Q: The target is osmotically inducible protein C from Listeriaceae, possibly one domain of it, and the binder is an 88-residue helical miniprotein. How does the starting design sit on the target? Here are the two sequences.
Target sequence: MELVKNGKVLELVHPNGNWTLIKEEGFSPVQITVAAVAACSGYVYQTLLEKKRIELNDITIHTDYEQDQESAVHVLTKINVTFTVDLVDKSNQAKAEKAVHLVKDACPVAKSLDPSIEINEIVVFK
Starting binder: GSLKEELIELFEEAAEKVAEAVKSGESTEDVEEETKERVLEILDRNRDKGVDIMDVFALFADFVDYAADHGAEGFEERLEEAFDELLQ

Predicted starting complex, target first:
């Protein structure tokens, strides 16, 4: 994996197109960290539901985050992940909702972050 | 083995507490959270056994739901069957 400098910007090199790692033209390093948590959480949640034989028509993920504005470094303090899920069988909503609480403890990306970062993962059903 | 025995004992204890909480009209959330933490501890001590945490968590969620609906009676036999398949 390689990053290259293009003017004043760092780009993550990829055959399908480089990723511009600055907020104004792409995603900042903080935003990529948040996206990594959300994506890992999404794969974990889908796998848990699959193992429970709960089928999905669709899943989308919304994420937001907070940084400590009072510190000099502005570290991440909170990551919110919201799964919007369309279940094939709506009677499984309670089981799917309960399962979401297992996600962050099975997610290697979330588990690798400083434990002081509050990670909240919720599901909403269509 | 020892991993199987630890998980079965933990799930039996959890099932009894879940059934009691439901019977008393209480939330099962504290029992579920405590049990999840103990599952993580057991799996960490046995990380060289190659057990998939996702399989154990899915099974945990299923058995918590079962205990809430049907109580803890006959639970040990159901756990033995599930863990024999999972860990073998």
């Amino acid at each position: 994996m390689e990053l290259v400098k293009n003017g004043k910007v760092l780009e993550l090199v990829h055959p399908n197109g480089n990723w511009t790692l600055i907020k104004e033209e792409g995603f900042s390093p903080v935003q990529i960290t948040v996206a990594a948590v959300a994506a890992c959480s999404g794969y974990v949640y889908q796998t848990l539901l699959e193992k429970k034989r709960i089928e999905l028509n669709d899943i989308t993920i919304h994420t937001d985050y907070e940084q400590d504005q009072e510190s000099a470094v502005h570290v991440l303090t909170k990551i919110n992940v919201t799964f919007t899920v369309d279940l094939v069988d709506k009677s499984n909503q309670a089981k799917a909702e309960k399962a979401v609480h297992l996600v962050k403890d099975a997610c290697p990306v979330a588990k690798s972050l400083d434990p002081s970062i509050e990670i909240n993962e919720i599901v909403v059903f269509k | 083995g020892s991993l199987k025995e630890e998980l079965i004992e933990l799930f039996e204890e959890a099932a009894e507490k879940v059934a009691e909480a439901v019977k008393s009209g209480e939330s099962t959330e504290d029992v579920e959270e405590e049990t999840k933490e103990r599952v993580l501890e057991i799996l960490d001590r046995n990380r060289d056994k190659g057990v998939d945490i996702m399989d154990v968590f899915a099974l945990f969620a299923d058995f918590v739901d079962y205990a809430a609906d049907h109580g803890a009676e006959g639970f040990e036999e159901r756990l033995e069957e599930a863990f024999d398949e999972l860990l073998q």

A: First, a caution: every structure and every binding effect we discuss is calculated, and nothing here has been measured. In the model, the binder lays helices 2 and 3 across two helical stretches of the target, residues 44 to 52 and 95 to 106. That surface mixes greasy spots (Val44, Leu48, Leu102, Ala106) with many lysines (Lys51, Lys52, Lys95, Lys98) and one prominent acid, Asp105. On the binder's helix 3, Met54 rests on Val44, Thr47, Leu48 and Lys51, while Phe57 covers Leu102, Asp105 and Ala106. Three binder acids form salt bridges with lysines: Asp55 with Lys51, Asp62 with Lys52, and Asp65 with Lys98. On helix 2, the binder's Lys36 pairs with the target's Asp105, and Leu40 lies against that same aspartate.

Q: Each trial changes the running best, which for now is the starting design. Trial 1 is E32Q, on helix 2. Glutamine is nearly the same size as glutamate but carries no charge. What happens?

A: Predicted affinity falls, so the starting design stays as the running best. Glu32 sits at the edge of the interface, only just within reach of the target's Lys98. The model gives no reliable placement for Gln32, so there are no new contacts to compare. A likely reason is the lost negative charge, which suits a neighbouring lysine.

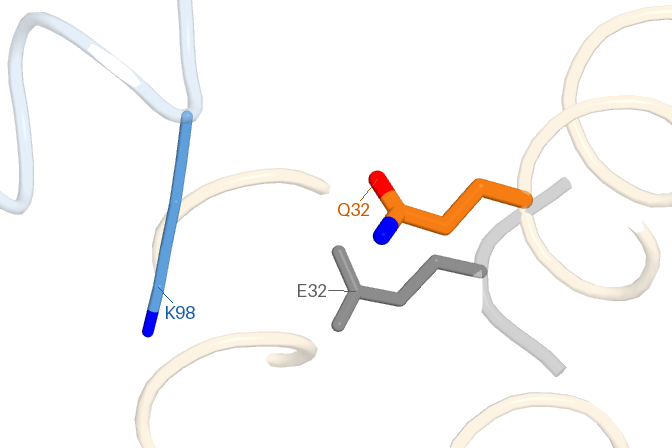
Close-up of E32Q, with the old side chain in gray, the new one in orange and the target's Lys98 in blue. These views use one predicted model apiece and draw its polar contacts as dashes; the description keeps to bonds found in a majority of the models.

Q: Trial 2 is D55E, on helix 3. The charge stays and the side chain grows by one carbon. Does the extra reach matter?

A: The mutant scores below the running best in the predictions, and the mutation is not kept. Asp55 both touches the target's Lys51 and forms a salt bridge with it. The position of Glu55 is not modelled with confidence, so whether that bridge survives is unclear. Since the charge is unchanged, the added length is the likelier problem: the shorter acid seems to fit better here.

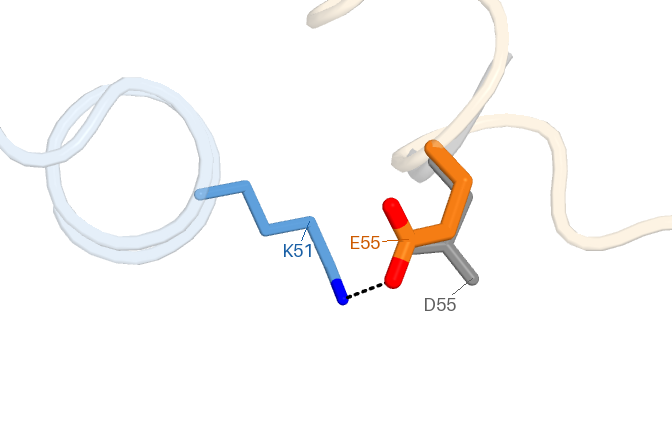
Close-up of D55E beside the target's Lys51.

Q: Trial 3 is K4E, on helix 1, a full reversal of charge. What does it do?

A: It is predicted to be harmless, scoring about level with the running best, which stays as it was. Neither Lys4 nor Glu4 has a lasting contact with the target. Even a charge reversal can matter little when the residue lies away from the interface, and that is probably the case here.

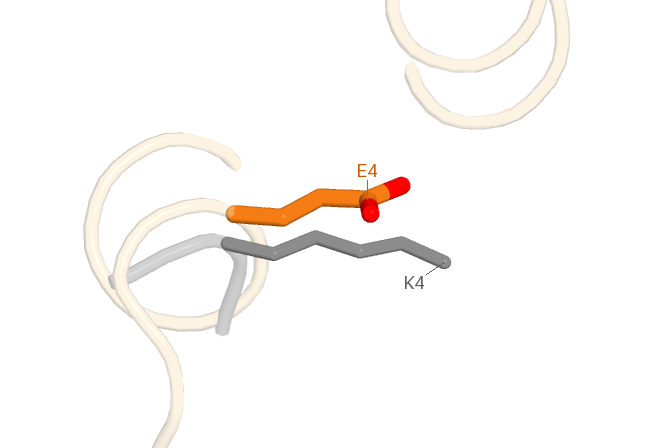
Close-up of K4E, where no target residue is close enough to be drawn.

Q: Trial 4 is A61G, on helix 3. It removes a single methyl group. How does it fare?

A: Predicted affinity barely moves, and the running best is unchanged. Ala61 touches the target's Lys52 through that methyl. Glycine has no side chain to replace it, and the model is unsure of the local arrangement. The inference is modest: the alanine methyl adds little at this position.

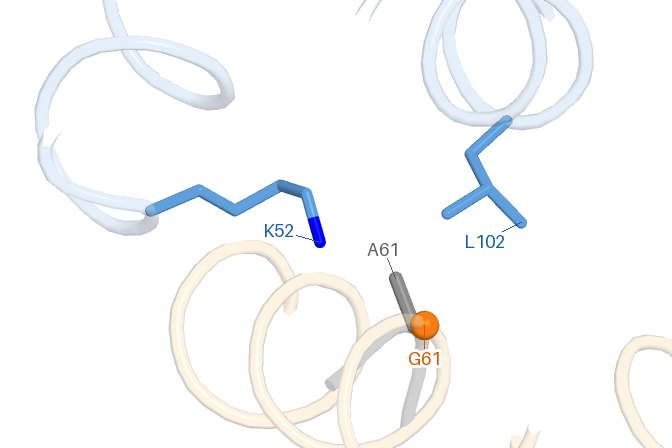
Close-up of A61G near the target's Lys52 and Leu102.

Q: Trial 5 is A58G, one helical turn before residue 61 and the same change in chemistry. Is the result the same too?

A: No, this one is predicted to be harmful, and it is set aside. Ala58 rests against the target's Lys51, and glycine offers no side chain to do so. The model's picture of the mutant is too uncertain to show what else shifts. Loss of that small contact is a plausible cause, though the near-neutral result at residue 61 warns against treating all such methyls alike.

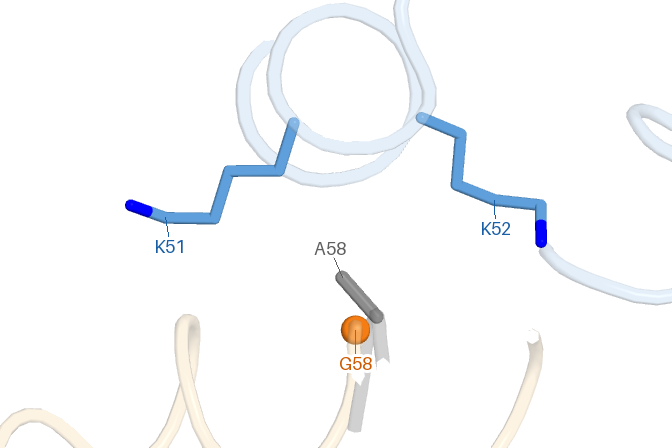
Close-up of A58G near the target's Lys51 and Lys52.

Q: Trial 6 is F57M, also on helix 3. A flat aromatic ring gives way to a flexible, greasy chain. What is the effect?

A: Predicted affinity falls, and Phe57 stays. Its ring spans the target's Leu102, Asp105 and Ala106, a central patch of the interface. Methionine is hydrophobic as well, but its modelled position cannot be trusted, so its contacts are unknown. The result suggests that greasiness alone is not enough, and that the broad ring matters.

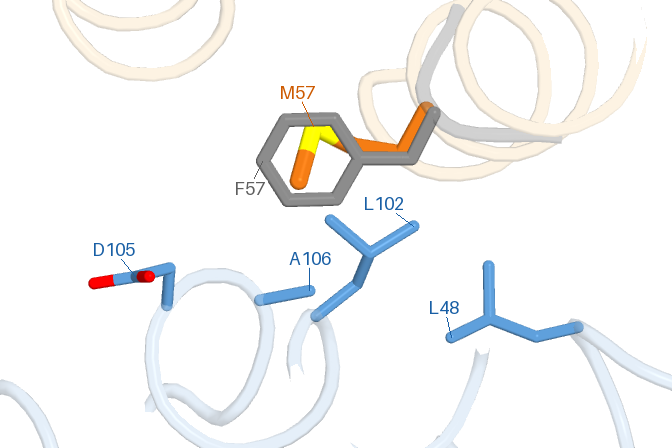
Close-up of F57M among the target's Leu48, Leu102, Asp105 and Ala106.

Q: Trial 7 is D65Y, further along helix 3. A small acid becomes a large aromatic residue. Does the trade pay?

A: It comes out about even in the predictions, so the running best stays put. Asp65 touches the target's Lys95 and forms a salt bridge with Lys98. Tyr65 loses that bridge but lies against Lys98 and Leu102 instead. Elsewhere, the binder's Leu40 loses its contact with Asp105. One reading is that the new aromatic packing roughly repays the lost charge pairing.

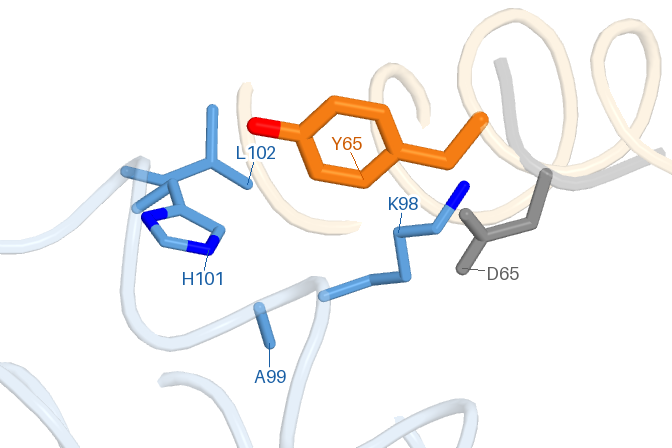
Close-up of D65Y, with the old binder laid onto the new pose, near the target's Lys98, Ala99, His101 and Leu102.

Q: Trial 8 returns to residue 61 with A61S, which adds one hydroxyl group to the alanine. What now?

A: Predicted affinity rises by a large margin, and the mutant becomes the running best. Ser61 still touches the target's Lys52, as Ala61 did, and now also hydrogen-bonds to it. Other contacts shift as well: the binder's Asp69 gains a salt bridge with Lys95, while Asp55 loses its packing on Lys51 and Asp65 its bridge with Lys98. The likeliest reason is that a small polar group suits a lysine at close range.

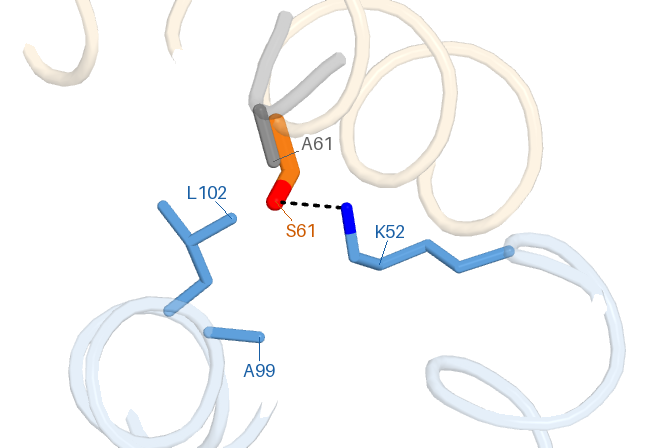
Close-up of A61S near the target's Lys52, Ala99 and Leu102.

Q: So serine 61 is carried forward. Trial 9 is L40F, on helix 2, which puts an aromatic ring in place of a leucine. What does the model say?

A: It scores below the running best in the predictions, and Leu40 is retained. Leucine rests on the target's Asp105, whereas Phe40 hardly reaches it. The binder's Glu33 now lies near Asp105, an unfavourable pairing of like charges. Ile53 loses Ala106 and Asp69 loses its bridge to Lys95, while Lys36 gains a hydrogen bond to the target's backbone at His101. The bulkier ring probably fits this spot less well than leucine.

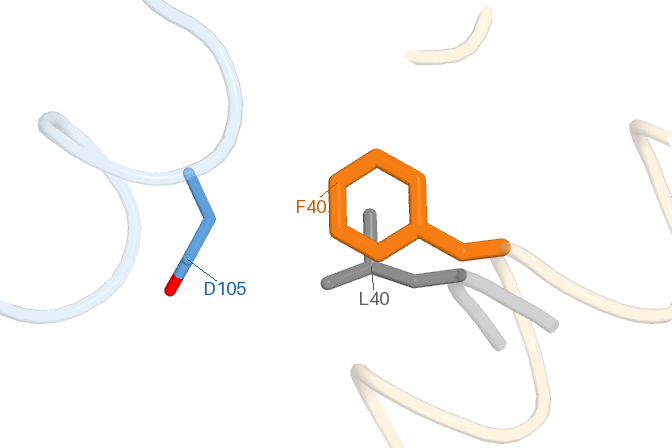
Close-up of L40F beside the target's Asp105.

Q: Trial 10 is M54I, on helix 3. Both side chains are hydrophobic, but isoleucine is branched and more compact. Does shape count?

A: The mutation is predicted to be helpful, and it joins A61S in the running best. Yet the contacts at this position read the same before and after: Val44, Thr47, Leu48 and Lys51 of the target. The only listed difference is that the binder's Asp55 packs on Lys51 again. The compact, branched shape may fill this greasy patch better, but the contacts alone do not prove it.

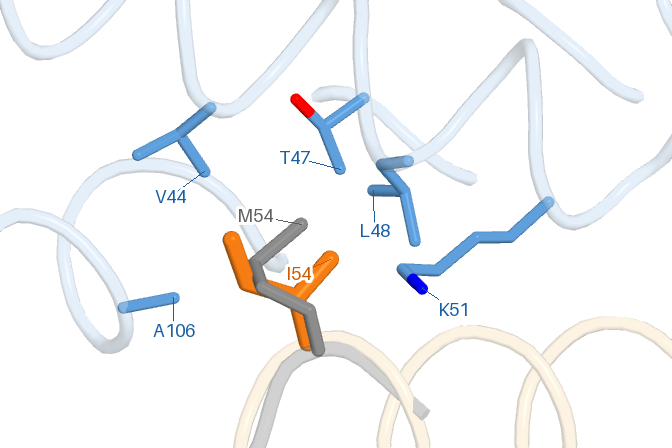
Close-up of M54I among the target's Val44, Thr47, Leu48, Lys51 and Ala106.

Q: Trial 11 puts isoleucine at another helix 3 position: F57I. How does it do there?

A: Predicted affinity falls steeply, and phenylalanine stays. Phe57 covers Leu102, Asp105 and Ala106 of the target, and Ile57 keeps only Leu102. The binder's Glu32 also loses its packing on Lys98. Isoleucine is probably too small, and lacks the flat ring, to span this patch. That agrees with the loss predicted for methionine at the same position.

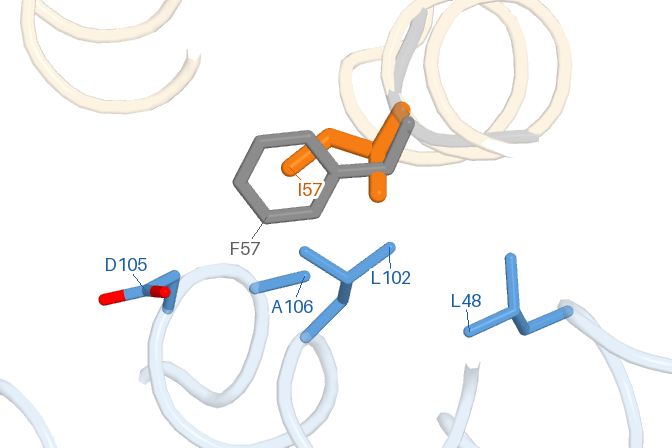
Close-up of F57I among the target's Leu48, Leu102, Asp105 and Ala106.

Q: Trial 12 is I53L, on helix 3, a swap between two greasy side chains of equal size. Any difference?

A: Hardly any: the mutant is predicted to bind about as well as the running best, which is kept. Ile53 touches the target's Ala106, and Leu53 does the same. With size and polarity matched, a small neighbour like alanine appears to accept either.

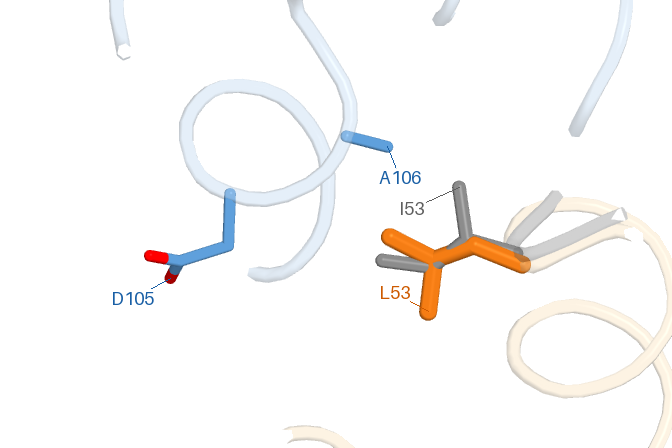
Close-up of I53L near the target's Asp105 and Ala106.

Q: Trial 13 goes back to residue 40 with L40R. A positive charge near the target's Asp105 sounds attractive on paper. Is it?

A: Not according to the predictions, where it scores below the running best and is dropped. Arg40 shows no pairing with Asp105 and loses the packing leucine had there. Instead it comes close to the target's Lys111, another positive charge. The binder's Lys36 gains a hydrogen bond to the backbone at His101, but Asp69 loses its salt bridge with Lys95. Repulsion from Lys111, on top of the lost packing, is a reasonable explanation.

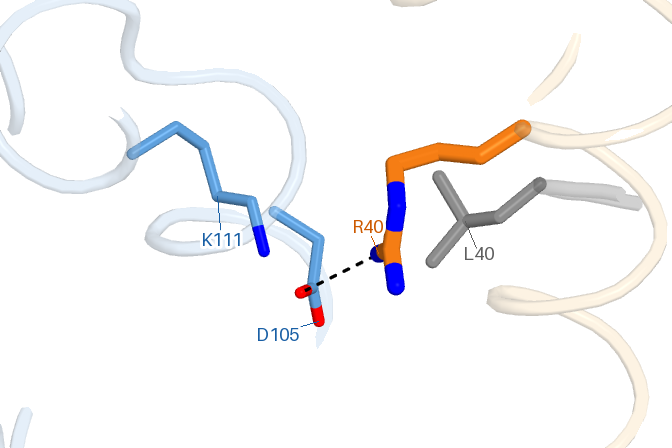
Close-up of L40R near the target's Asp105 and Lys111.

Q: Trial 14 is S61Q, which keeps residue 61 polar but makes it much longer. What follows?

A: Predicted affinity drops heavily, and Ser61 stays. Gln61 gives up both its hydrogen bond and its packing with the target's Lys52. It hydrogen-bonds to the backbone at Lys98 instead, and lies against Ala99 and Leu102. Around it, the binder's Asp65 swaps a salt bridge with Lys52 for one with Lys98 and loses its packing on Lys95, while Glu32 no longer packs on Lys98. Size is the probable culprit, since the small polar serine does well here and the long polar glutamine does not.

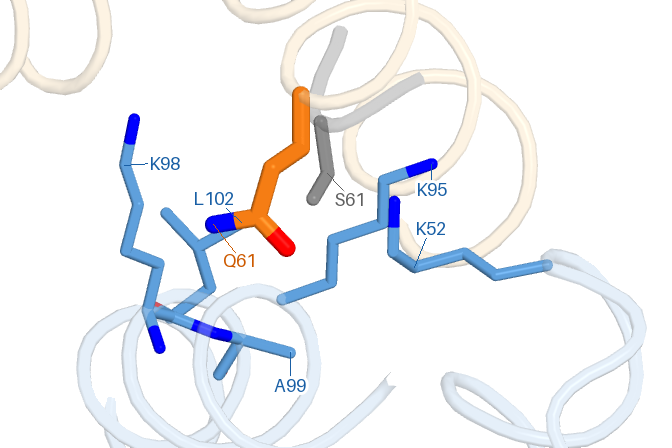
Close-up of S61Q among the target's Lys52, Lys95, Lys98, Ala99 and Leu102.

Q: Trial 15 is E20A, on helix 1, removing a charge and most of a side chain. Does the interface notice?

A: Apparently not; the predicted effect is neutral, and the running best stands. Neither Glu20 nor Ala20 has a stable contact with the target. Its distance from the interface is the simplest explanation.

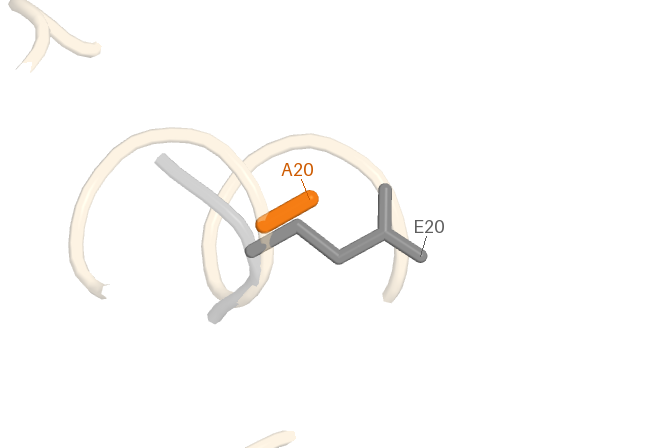
Close-up of E20A, where no target residue is close enough to be drawn.

Q: Trial 16 is F75I, on helix 4, replacing an aromatic ring with a smaller greasy side chain. What is the outcome?

A: Predicted affinity rises, and the mutation is carried forward with M54I and A61S. The contacts offer no explanation: neither Phe75 nor Ile75 steadily touches the target, and no other contact is listed as changing. An indirect effect through the binder's own structure is possible, but nothing here shows it.

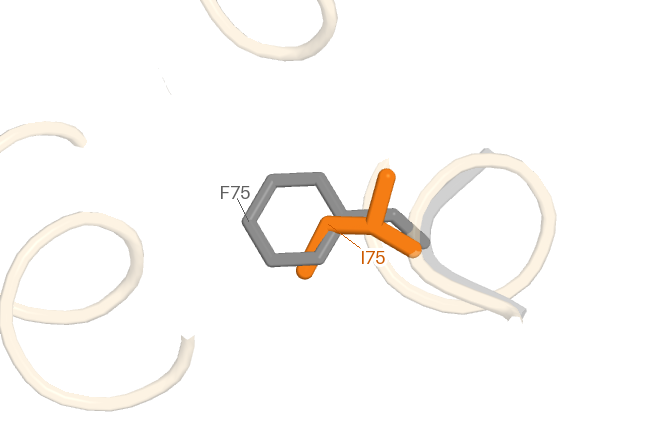
Close-up of F75I, where no target residue is close enough to be drawn.

Q: Trial 17 is A68E, near the end of helix 3. It adds an acid on a face opposite many lysines. Does the charge help?

A: It is predicted to be strongly harmful, and Ala68 stays. That is striking, because Glu68 does form a salt bridge with the target's Lys98, where alanine had no steady contact. Asp52 and Asp65 of the binder also gain bridges, to Lys51 and Lys98. Against that, Glu32 loses both its packing and its bridge with Lys98, Lys36 loses Leu102, and Lys4 drifts towards Lys51, a like charge. Perhaps the larger side chain disturbs the fit by more than its new bridge repays.

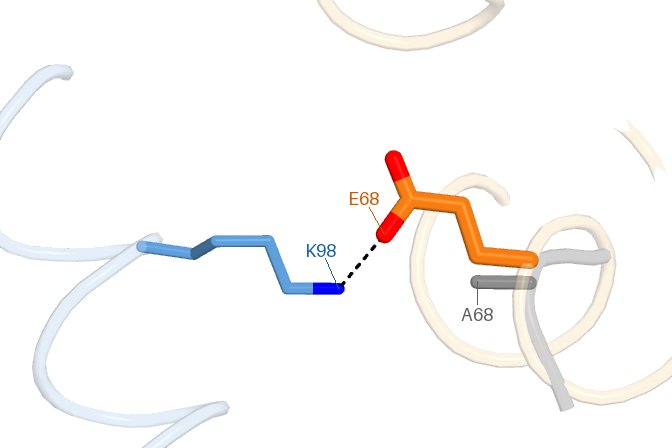
Close-up of A68E beside the target's Lys98.

Q: Trial 18 revisits residue 32 with E32H, an aromatic ring in place of the acid. Is it another loss, as with glutamine?

A: This time the predicted change is negligible, and the running best keeps Glu32. In the current design that glutamate packs on the target's Lys98 and forms a salt bridge with it. His32 gives up the bridge but lies against both Lys98 and Leu102, and the binder's Asp65 gains a bridge with Lys98. Packing by the ring may offset the lost charge, something glutamine, with no ring, could not offer.

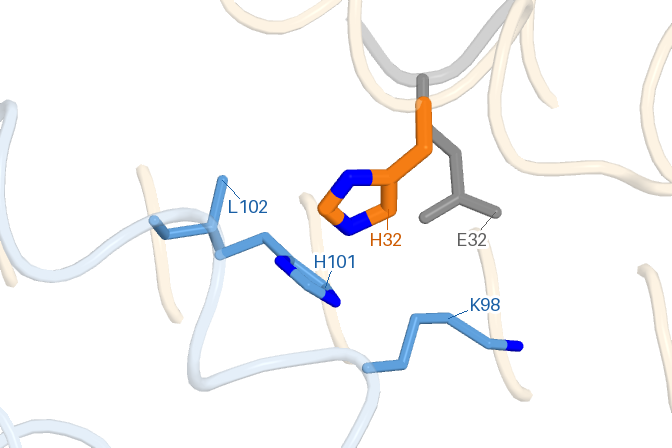
Close-up of E32H near the target's Lys98, His101 and Leu102.

Q: Trial 19 is E37Q, on helix 2, which again removes a negative charge while keeping the size. What does it change?

A: Very little: the mutant is predicted to be on a par with the running best, which is retained. Glu37 lies near the target's Asp105, an unfavourable match of like charges. Gln37 removes that clash but makes no steady contact of its own. The repulsion was probably weak, so relieving it gains little.

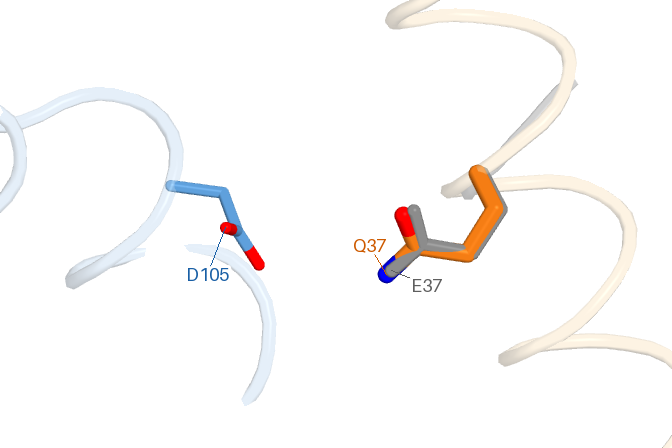
Close-up of E37Q near the target's Asp105.

Q: That is the last trial. Which design ends up on top, and how does it differ from the start?

A: The best design carries three mutations, M54I, A61S and F75I, and is predicted to bind far better than the starting design. Its modelled interface is confident. Ile54 sits on the patch around Leu48, Ser61 hydrogen-bonds to Lys52, and Phe57 still covers Leu102, Asp105 and Ala106. The binder's acids at 32, 55, 62, 65 and 69 pair with target lysines, while Lys36 pairs with Asp105.
Final binder: GSLKEELIELFEEAAEKVAEAVKSGESTEDVEEETKERVLEILDRNRDKGVDIIDVFALFSDFVDYAADHGAEGIEERLEEAFDELLQ

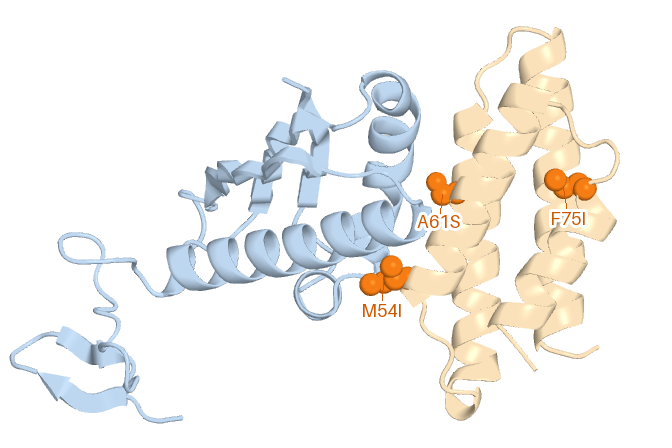
The whole final complex, with the target in pale blue, the binder in pale orange, and the side chains that differ from the start as orange spheres.

Q: What, then, does this target want from a binder?

A: The predictions favor a helix 3 that alternates greasy and acidic contacts. Position 57 wants a phenylalanine over Leu102, Asp105 and Ala106, since both methionine and isoleucine lose there. Position 54 wants a hydrophobic residue on Val44, Thr47 and Leu48, with isoleucine ahead of methionine. Position 53 accepts isoleucine or leucine against Ala106.

Position 61 wants something small and polar beside Lys52: serine does far better than alanine, glycine is no better than alanine, and glutamine is much worse than serine. At 58, alanine is favored over glycine.

For the lysines, short acids work well, but placement matters. Aspartate is preferred to glutamate at 55, while 65 tolerates tyrosine, at least in the starting design. On helix 2, position 32 does well with glutamate or histidine but not glutamine, though glutamine was tried only in the starting design. Leucine at 40 is favored over phenylalanine and arginine.

What to avoid is bulk where the fit is close, as at 61, and the assumption that any new salt bridge helps: the one from Glu68 comes with a large predicted loss. Positions 4 and 20 appear free to vary. The gain at 75 is a reminder that a residue far from the target can matter for reasons the contacts do not reveal.